# Edits to a minibinder against a nucleotidyltransferase domain-containing protein

The target is a nucleotidyltransferase domain-containing protein from Euryarchaeota.

Target sequence: MFDDTNILSGVSFTLLRFLGRHYRDGYYVRELARLLEIGVGSASVSLARLADAGLVHREERGRLVIYQAAMESPLLREVKVCATLIELNPLILRLRGDGVMRAILFGSAATGDDTHESDIDLLIETDDARAVAACIASAQAGLDREISPLILTPREFRSLKIADPALYERICAGKVLIEEEP

Starting binder sequence: SPQQSKGVLRRAAARMRRVIEVGRREMAAAEADESMDPEARRRRIRKLRLQIAFLRDLLAKVEAVLQ

All structures and effects on binding described here come from computer prediction, not from laboratory measurement.

## Design 1: L58Y

With L58Y, the design is expected to be a weaker binder than the starting sequence, which serves as the reference. In the binder's second helix, Leu58 rests against target Phe13, Val79 and Cys82. Tyrosine keeps these partners, reaches target Ile86 and hydrogen bonds to the backbone of target Ala83. The added contacts do not explain the loss, though an aromatic ring may fit this site less comfortably than leucine. Leu58 stays.

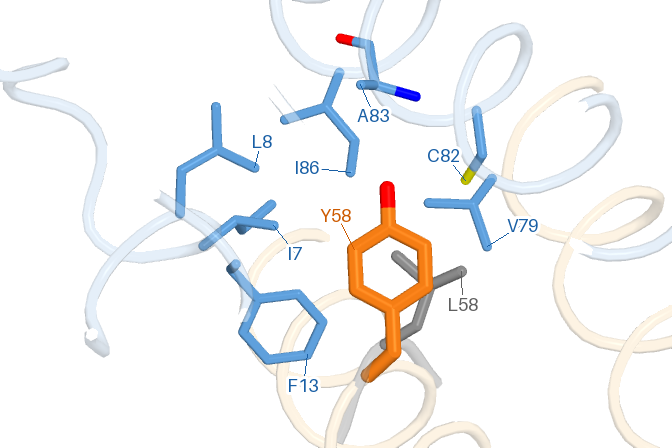
L58Y, with the old side chain in gray, the new one in orange and target residues including Phe13, Val79, Cys82 and Ala83 in blue. These views use one predicted model apiece and draw its polar contacts as dashes; the description keeps to bonds found in a majority of the models.

## Design 2: L50Y and K61N

Together, L50Y and K61N are expected to give a much weaker binder. In the reference's second helix, Leu50 lies across target Arg49, Asp52 and Ala53, while Lys61 leans on target Phe13. The variant cannot be placed reliably on the target, so its contacts are unknown. Neither edit can be blamed individually, and both are dropped.

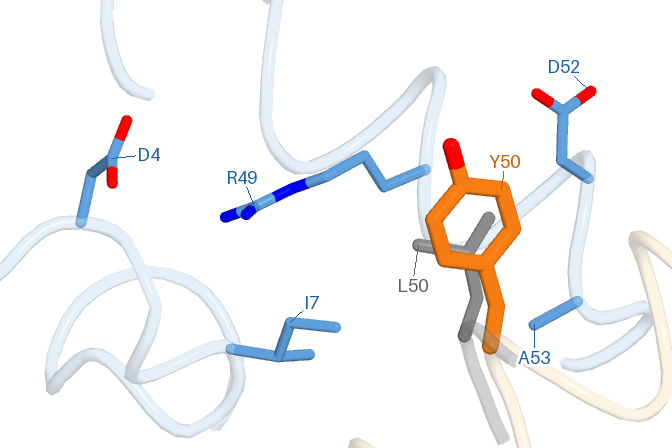
L50Y beside target Arg49, Asp52 and Ala53.

## Design 3: L50I

A much weaker binder is also expected from L50I alone. No dependable binding arrangement emerges to show what becomes of the contacts with target Arg49, Asp52 and Ala53. Isoleucine matches leucine in size and is similarly hydrophobic, but branches closer to the backbone, which suggests that shape matters here. The binder keeps Leu50.

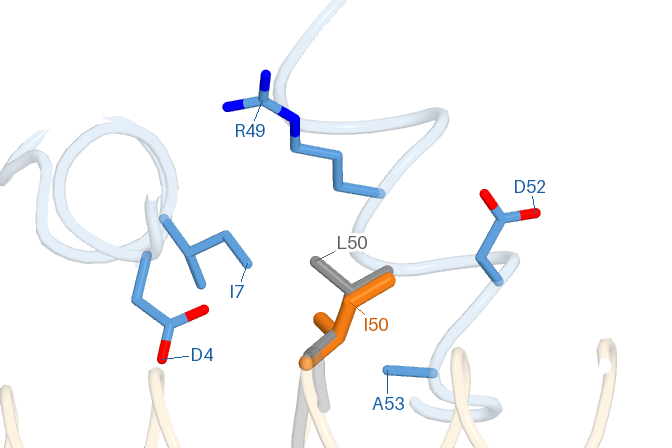
L50I with target Asp4, Ile7, Arg49, Asp52 and Ala53.

## Design 4: K47A

The K47A design is expected to bind far more weakly than the reference. Lys47, in the second helix, lies against target Ala53, whereas the variant's position on the target is uncertain. Lysine may supply reach or charge that alanine lacks, and it is retained.

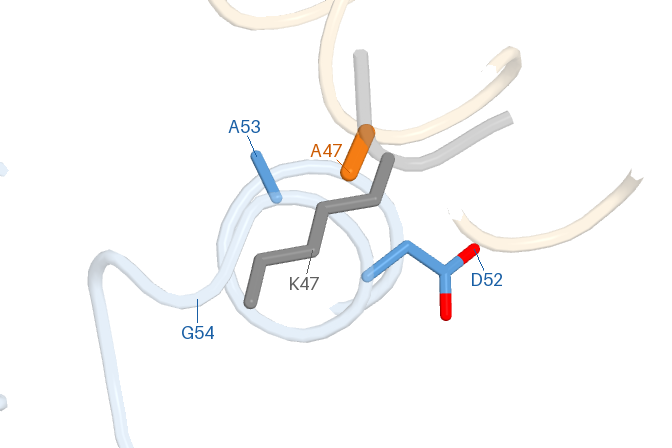
K47A near target Asp52, Ala53 and Gly54.

## Design 5: S5R and Q51M

Combining S5R with Q51M is expected to weaken binding greatly. Ser5, in the binder's N-terminal loop, only grazes target Arg96. Gln51, in the second helix, contacts target Ala53 and Leu75 and hydrogen bonds to that alanine's backbone. Methionine cannot donate such a bond, but the variant has no trustworthy placement and the edits are not separated, so this explanation is tentative. Neither is kept.

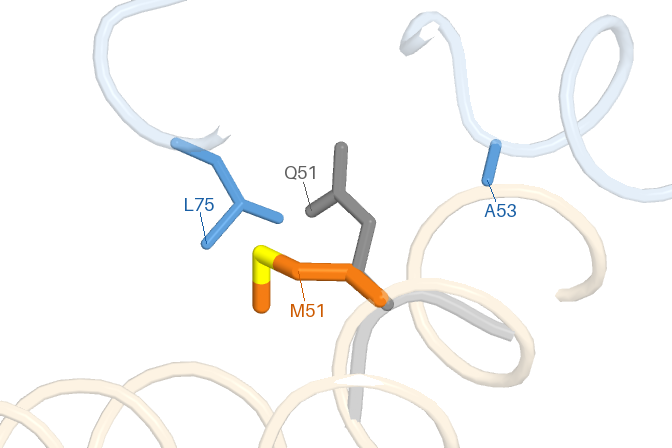
Q51M, with the variant laid onto the earlier design's pose, beside target Ala53 and Leu75.

## Design 6: K47Q and D57E

The pair K47Q and D57E yields what is expected to be a much weaker binder. In the reference, Lys47 meets target Ala53, and Asp57, further along the same helix, meets target Ser9. The new contacts cannot be read with confidence. The result fits the preference for lysine suggested by K47A, although D57E could contribute. The reference is unchanged.

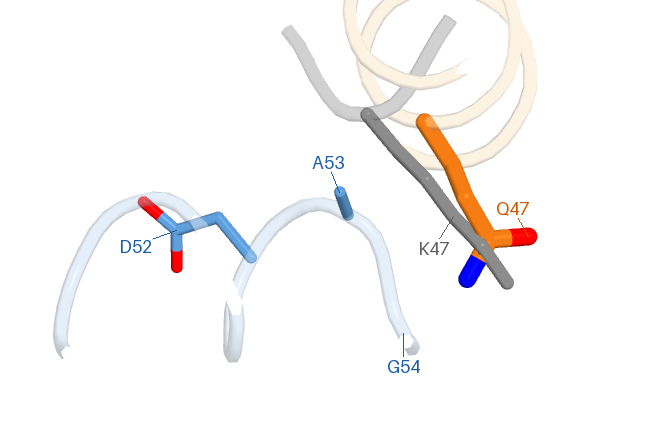
K47Q alongside target Asp52, Ala53 and Gly54.

## Design 7: K6N and M16Y

With K6N and M16Y, the design is expected to be a stronger binder. Loop position 6 trades a faint contact with target Leu93 for an equally faint one with target Asn89. In the first helix, Met16 only brushes target Cys82, whereas Tyr16 settles against target Cys82 and Glu78 and hydrogen bonds to the glutamate. Binder Arg15 meanwhile loses its packing against that same glutamate.

Tyrosine offers a broad ring and a hydroxyl suited to a carboxylate, making it a plausible contributor, but neither edit is tested alone. Both enter the new reference.

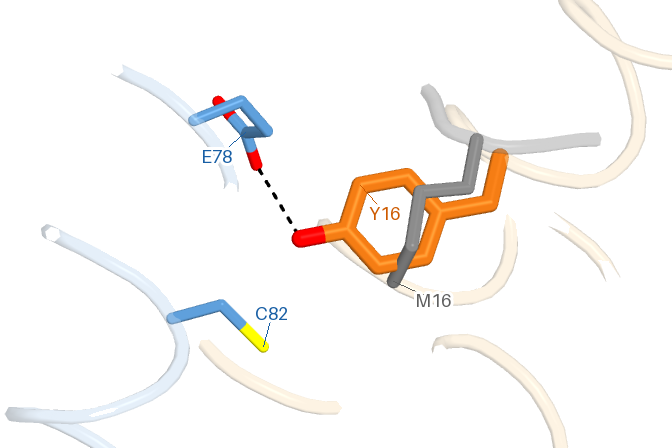
M16Y next to target Glu78 and Cys82.

## Design 8: L50V

L50V is expected to make a much weaker binder than the new reference. Valine still touches target Arg49 and Ala53 and picks up target Leu8, but loses leucine's contact with target Asp52. Like isoleucine, it branches next to the backbone and favors helices less than leucine does, so both fit and helix stability may suffer. The edit is discarded.

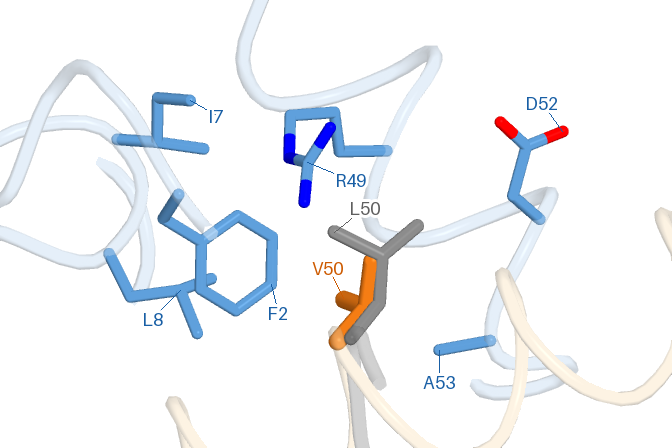
L50V among target Leu8, Arg49, Asp52 and Ala53.

## Design 9: D57A

A stronger binder is expected from D57A. Binder Asp57 sits against target Leu8 and Ser9 and hydrogen bonds to the serine's backbone, while Ala57 contacts target Phe13 instead. Removing a charge from these largely nonpolar surroundings, along with alanine's preference for helices, may outweigh the lost bond. D57A is carried forward.

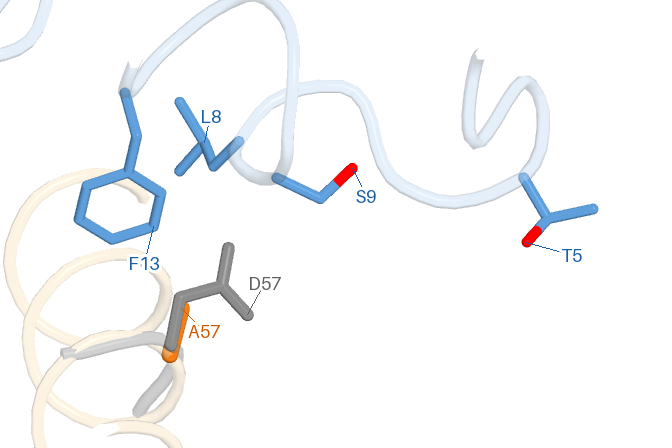
D57A with target Thr5, Leu8, Ser9 and Phe13.

## Design 10: F54I

Adding F54I is expected to strengthen binding. In the middle of the second helix, Phe54 contacts target Leu8, Leu16, Leu55 and Val79. Isoleucine keeps target Leu8 and Leu55, gives up the others and gains target Leu75. The smaller hydrophobic side chain may let the helix sit more comfortably on this leucine-rich surface. This design becomes the reference.

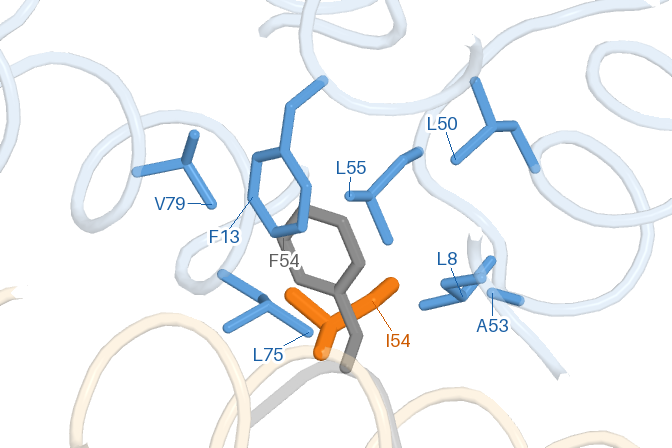
F54I amid target Leu8, Leu55, Leu75 and Val79.

## Design 11: L58F

The L58F design is expected to be a much weaker binder. Phenylalanine preserves leucine's contacts with target Val79 and Cys82 and adds target Leu8 and Phe13. Elsewhere, however, binder Tyr16 loses its hydrogen bond and packing with target Glu78, and binder Ile54 parts from target Leu75. Taken with L58Y, this suggests that a ring here gains local contacts at the expense of overall fit. Leu58 remains.

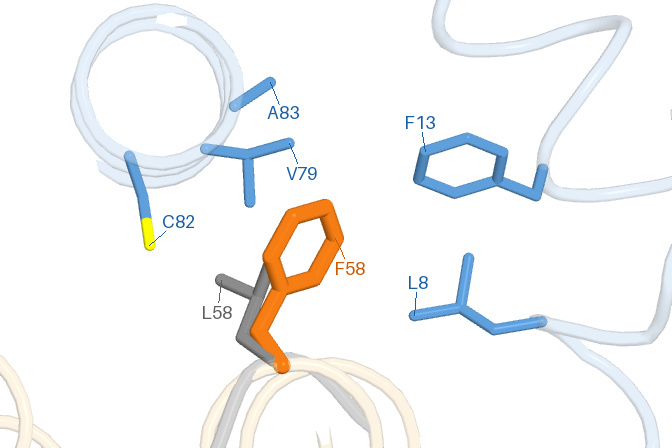
L58F facing target Leu8, Phe13, Val79 and Cys82.

## Design 12: L9F and V65I

With L9F and V65I, expected binding is about the same as the reference's. In the first helix, Phe9 keeps leucine's contacts with target Leu85 and Asn89 and adds target Ile86. Near the end of the second helix, Ile65 holds target Ile86 but loses valine's contact with target Asn89. The edits may each be neutral or may offset one another, and neither is adopted.

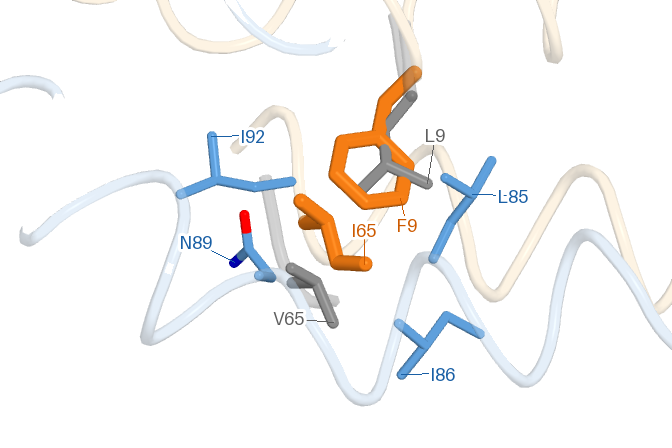
L9F and V65I around target Leu85, Ile86, Asn89 and Ile92.

## Design 13: N6I and Q51L

N6I and Q51L together are expected to produce a far weaker binder. In the current reference, Asn6 hydrogen bonds to target Asn89, whereas Ile6 finds no lasting partner. Leu51 still meets target Leu75 but loses both the packing and the backbone hydrogen bond that glutamine makes with target Ala53. Replacing these amides with hydrocarbons probably removes useful polar anchors, though their shares of the loss are unknown. Both edits are dropped.

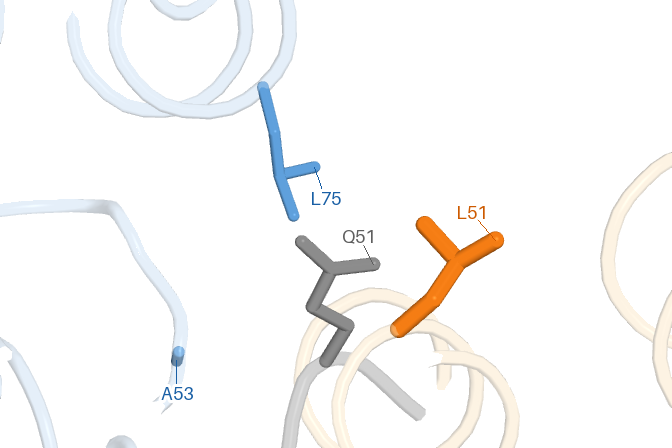
Q51L close to target Ala53 and Leu75.

## Design 14: L50V and I54F

A much weaker binder is expected when L50V accompanies I54F. Binder Val50 retains target Ala53 but loses target Arg49 and Asp52. The restored Phe54 leaves target Leu75 and spreads over target Leu8, Phe13, Leu16, Leu50, Leu55 and Val79. That broad contact does not rescue the design, in line with the earlier single edits favoring leucine at binder position 50 and isoleucine at 54. The reference stands.

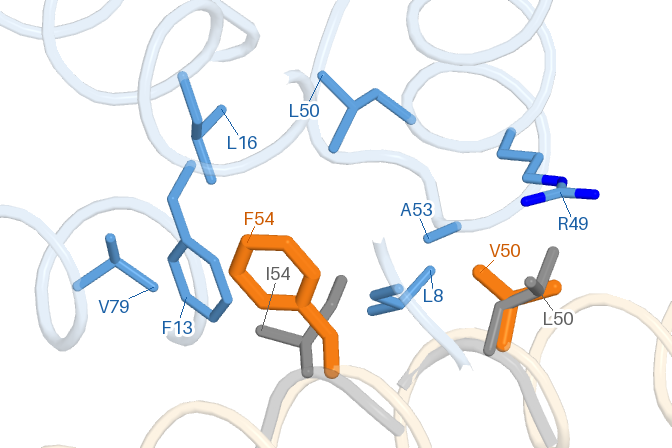
I54F and L50V with target Leu8, Phe13, Leu16, Arg49, Ala53 and Val79.

## Design 15: Q4R

Q4R leaves predicted binding essentially unchanged. In the N-terminal loop, Gln4 lies against target Arg96 and hydrogen bonds to it, while Arg4 merely skims target Leu93. The glutamine's bond may be worth little in a flexible, exposed segment. The edit is not carried forward.

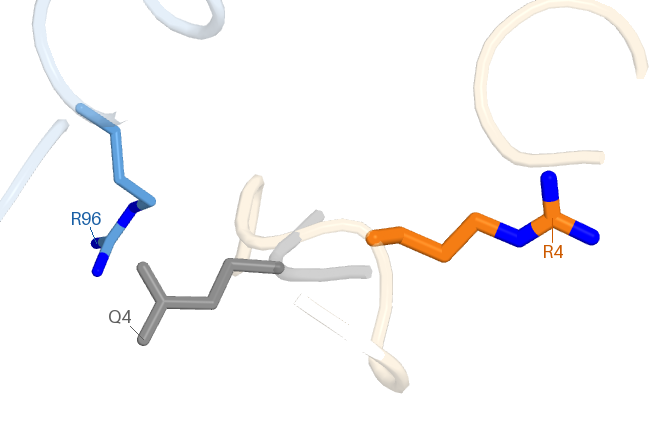
Q4R beside target Arg96.

## Design 16: R46P and K61Y

The design carrying R46P and K61Y is expected to be a much weaker binder. In the second helix, Arg46 rests on target Asp52 and forms a salt bridge with it, despite the nearby positive charge of target Arg49. Proline makes no persistent contact and, lacking a backbone NH, may distort the helix. At binder position 61, tyrosine meets target Ile86 in place of lysine's partner, target Phe13. Either edit could be responsible, and neither is retained.

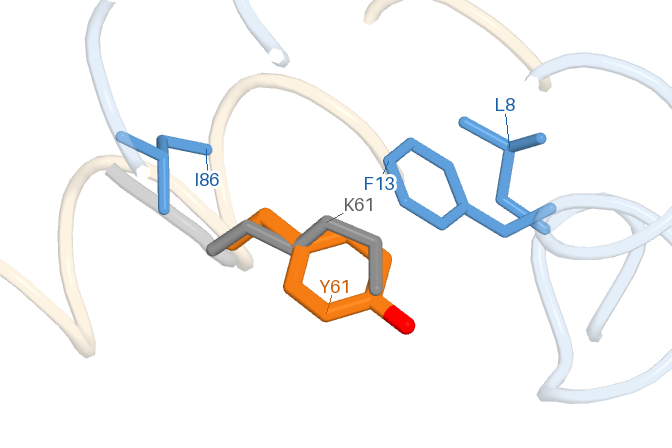
K61Y with target Leu8, Phe13 and Ile86.

## Design 17: R49K

With R49K, the design is expected to bind about as well as the reference. The binder's Arg49, in the second helix, has no consistent target partner, while lysine touches target Phe2. The charge is conserved, and the added contact seems too peripheral to matter. The reference stays as it is.

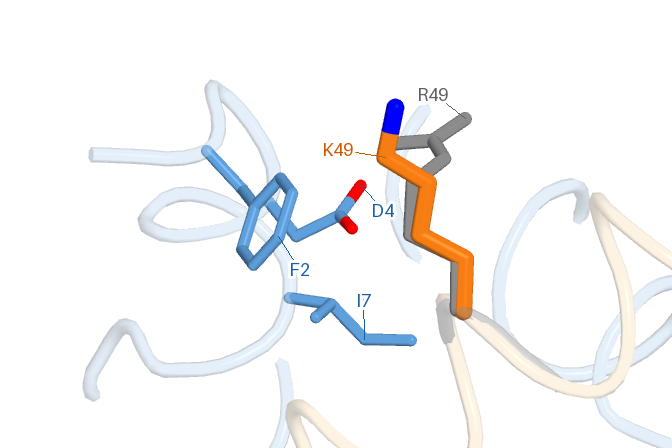
R49K near target Phe2, Asp4 and Ile7.

## The design with K6N, M16Y, F54I and D57A

Design 10 ranks best overall. It carries K6N, M16Y, F54I and D57A, has a confidently modelled interface and is expected to be a much stronger binder than the starting sequence.

Final binder sequence: SPQQSNGVLRRAAARYRRVIEVGRREMAAAEADESMDPEARRRRIRKLRLQIAILRALLAKVEAVLQ

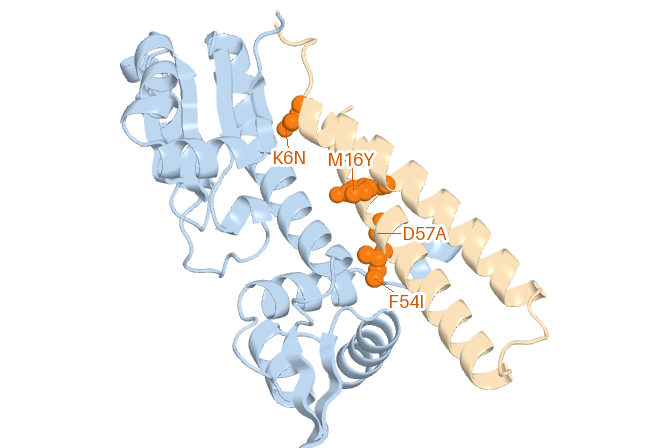
The whole final complex, with the target in pale blue, the binder in pale orange and side chains that differ from the start as orange spheres.

## What the predictions favor for this target

The predictions favor a second helix that presents nonaromatic, hydrophobic side chains. Binder Leu50 covers target Arg49, Asp52 and Ala53; binder Ile54 meets target Leu8, Leu55 and Leu75; binder Ala57 sits by target Phe13; and binder Leu58 rests on target Val79 and Cys82.

Around this core, the preferred design keeps binder Arg46 for a salt bridge to target Asp52, binder Lys47 against target Ala53, and binder Gln51 bonded to that alanine's backbone. Binder Tyr16 and Asn6 add hydrogen bonds to target Glu78 and Asn89, respectively. Except for Lys47, the evidence for these polar positions comes only from paired edits. Binder positions 4 and 49, and 9 and 65 as a pair, tolerate the replacements tried.

In the binder, the predictions argue against isoleucine or valine at 50, phenylalanine at 54, aromatic rings at 58, aspartate at 57 and alanine at 47. Less certainly, they disfavor proline at 46 and nonpolar replacements at 51. On this surface, a side chain's fit appears to matter more than how many target residues it touches.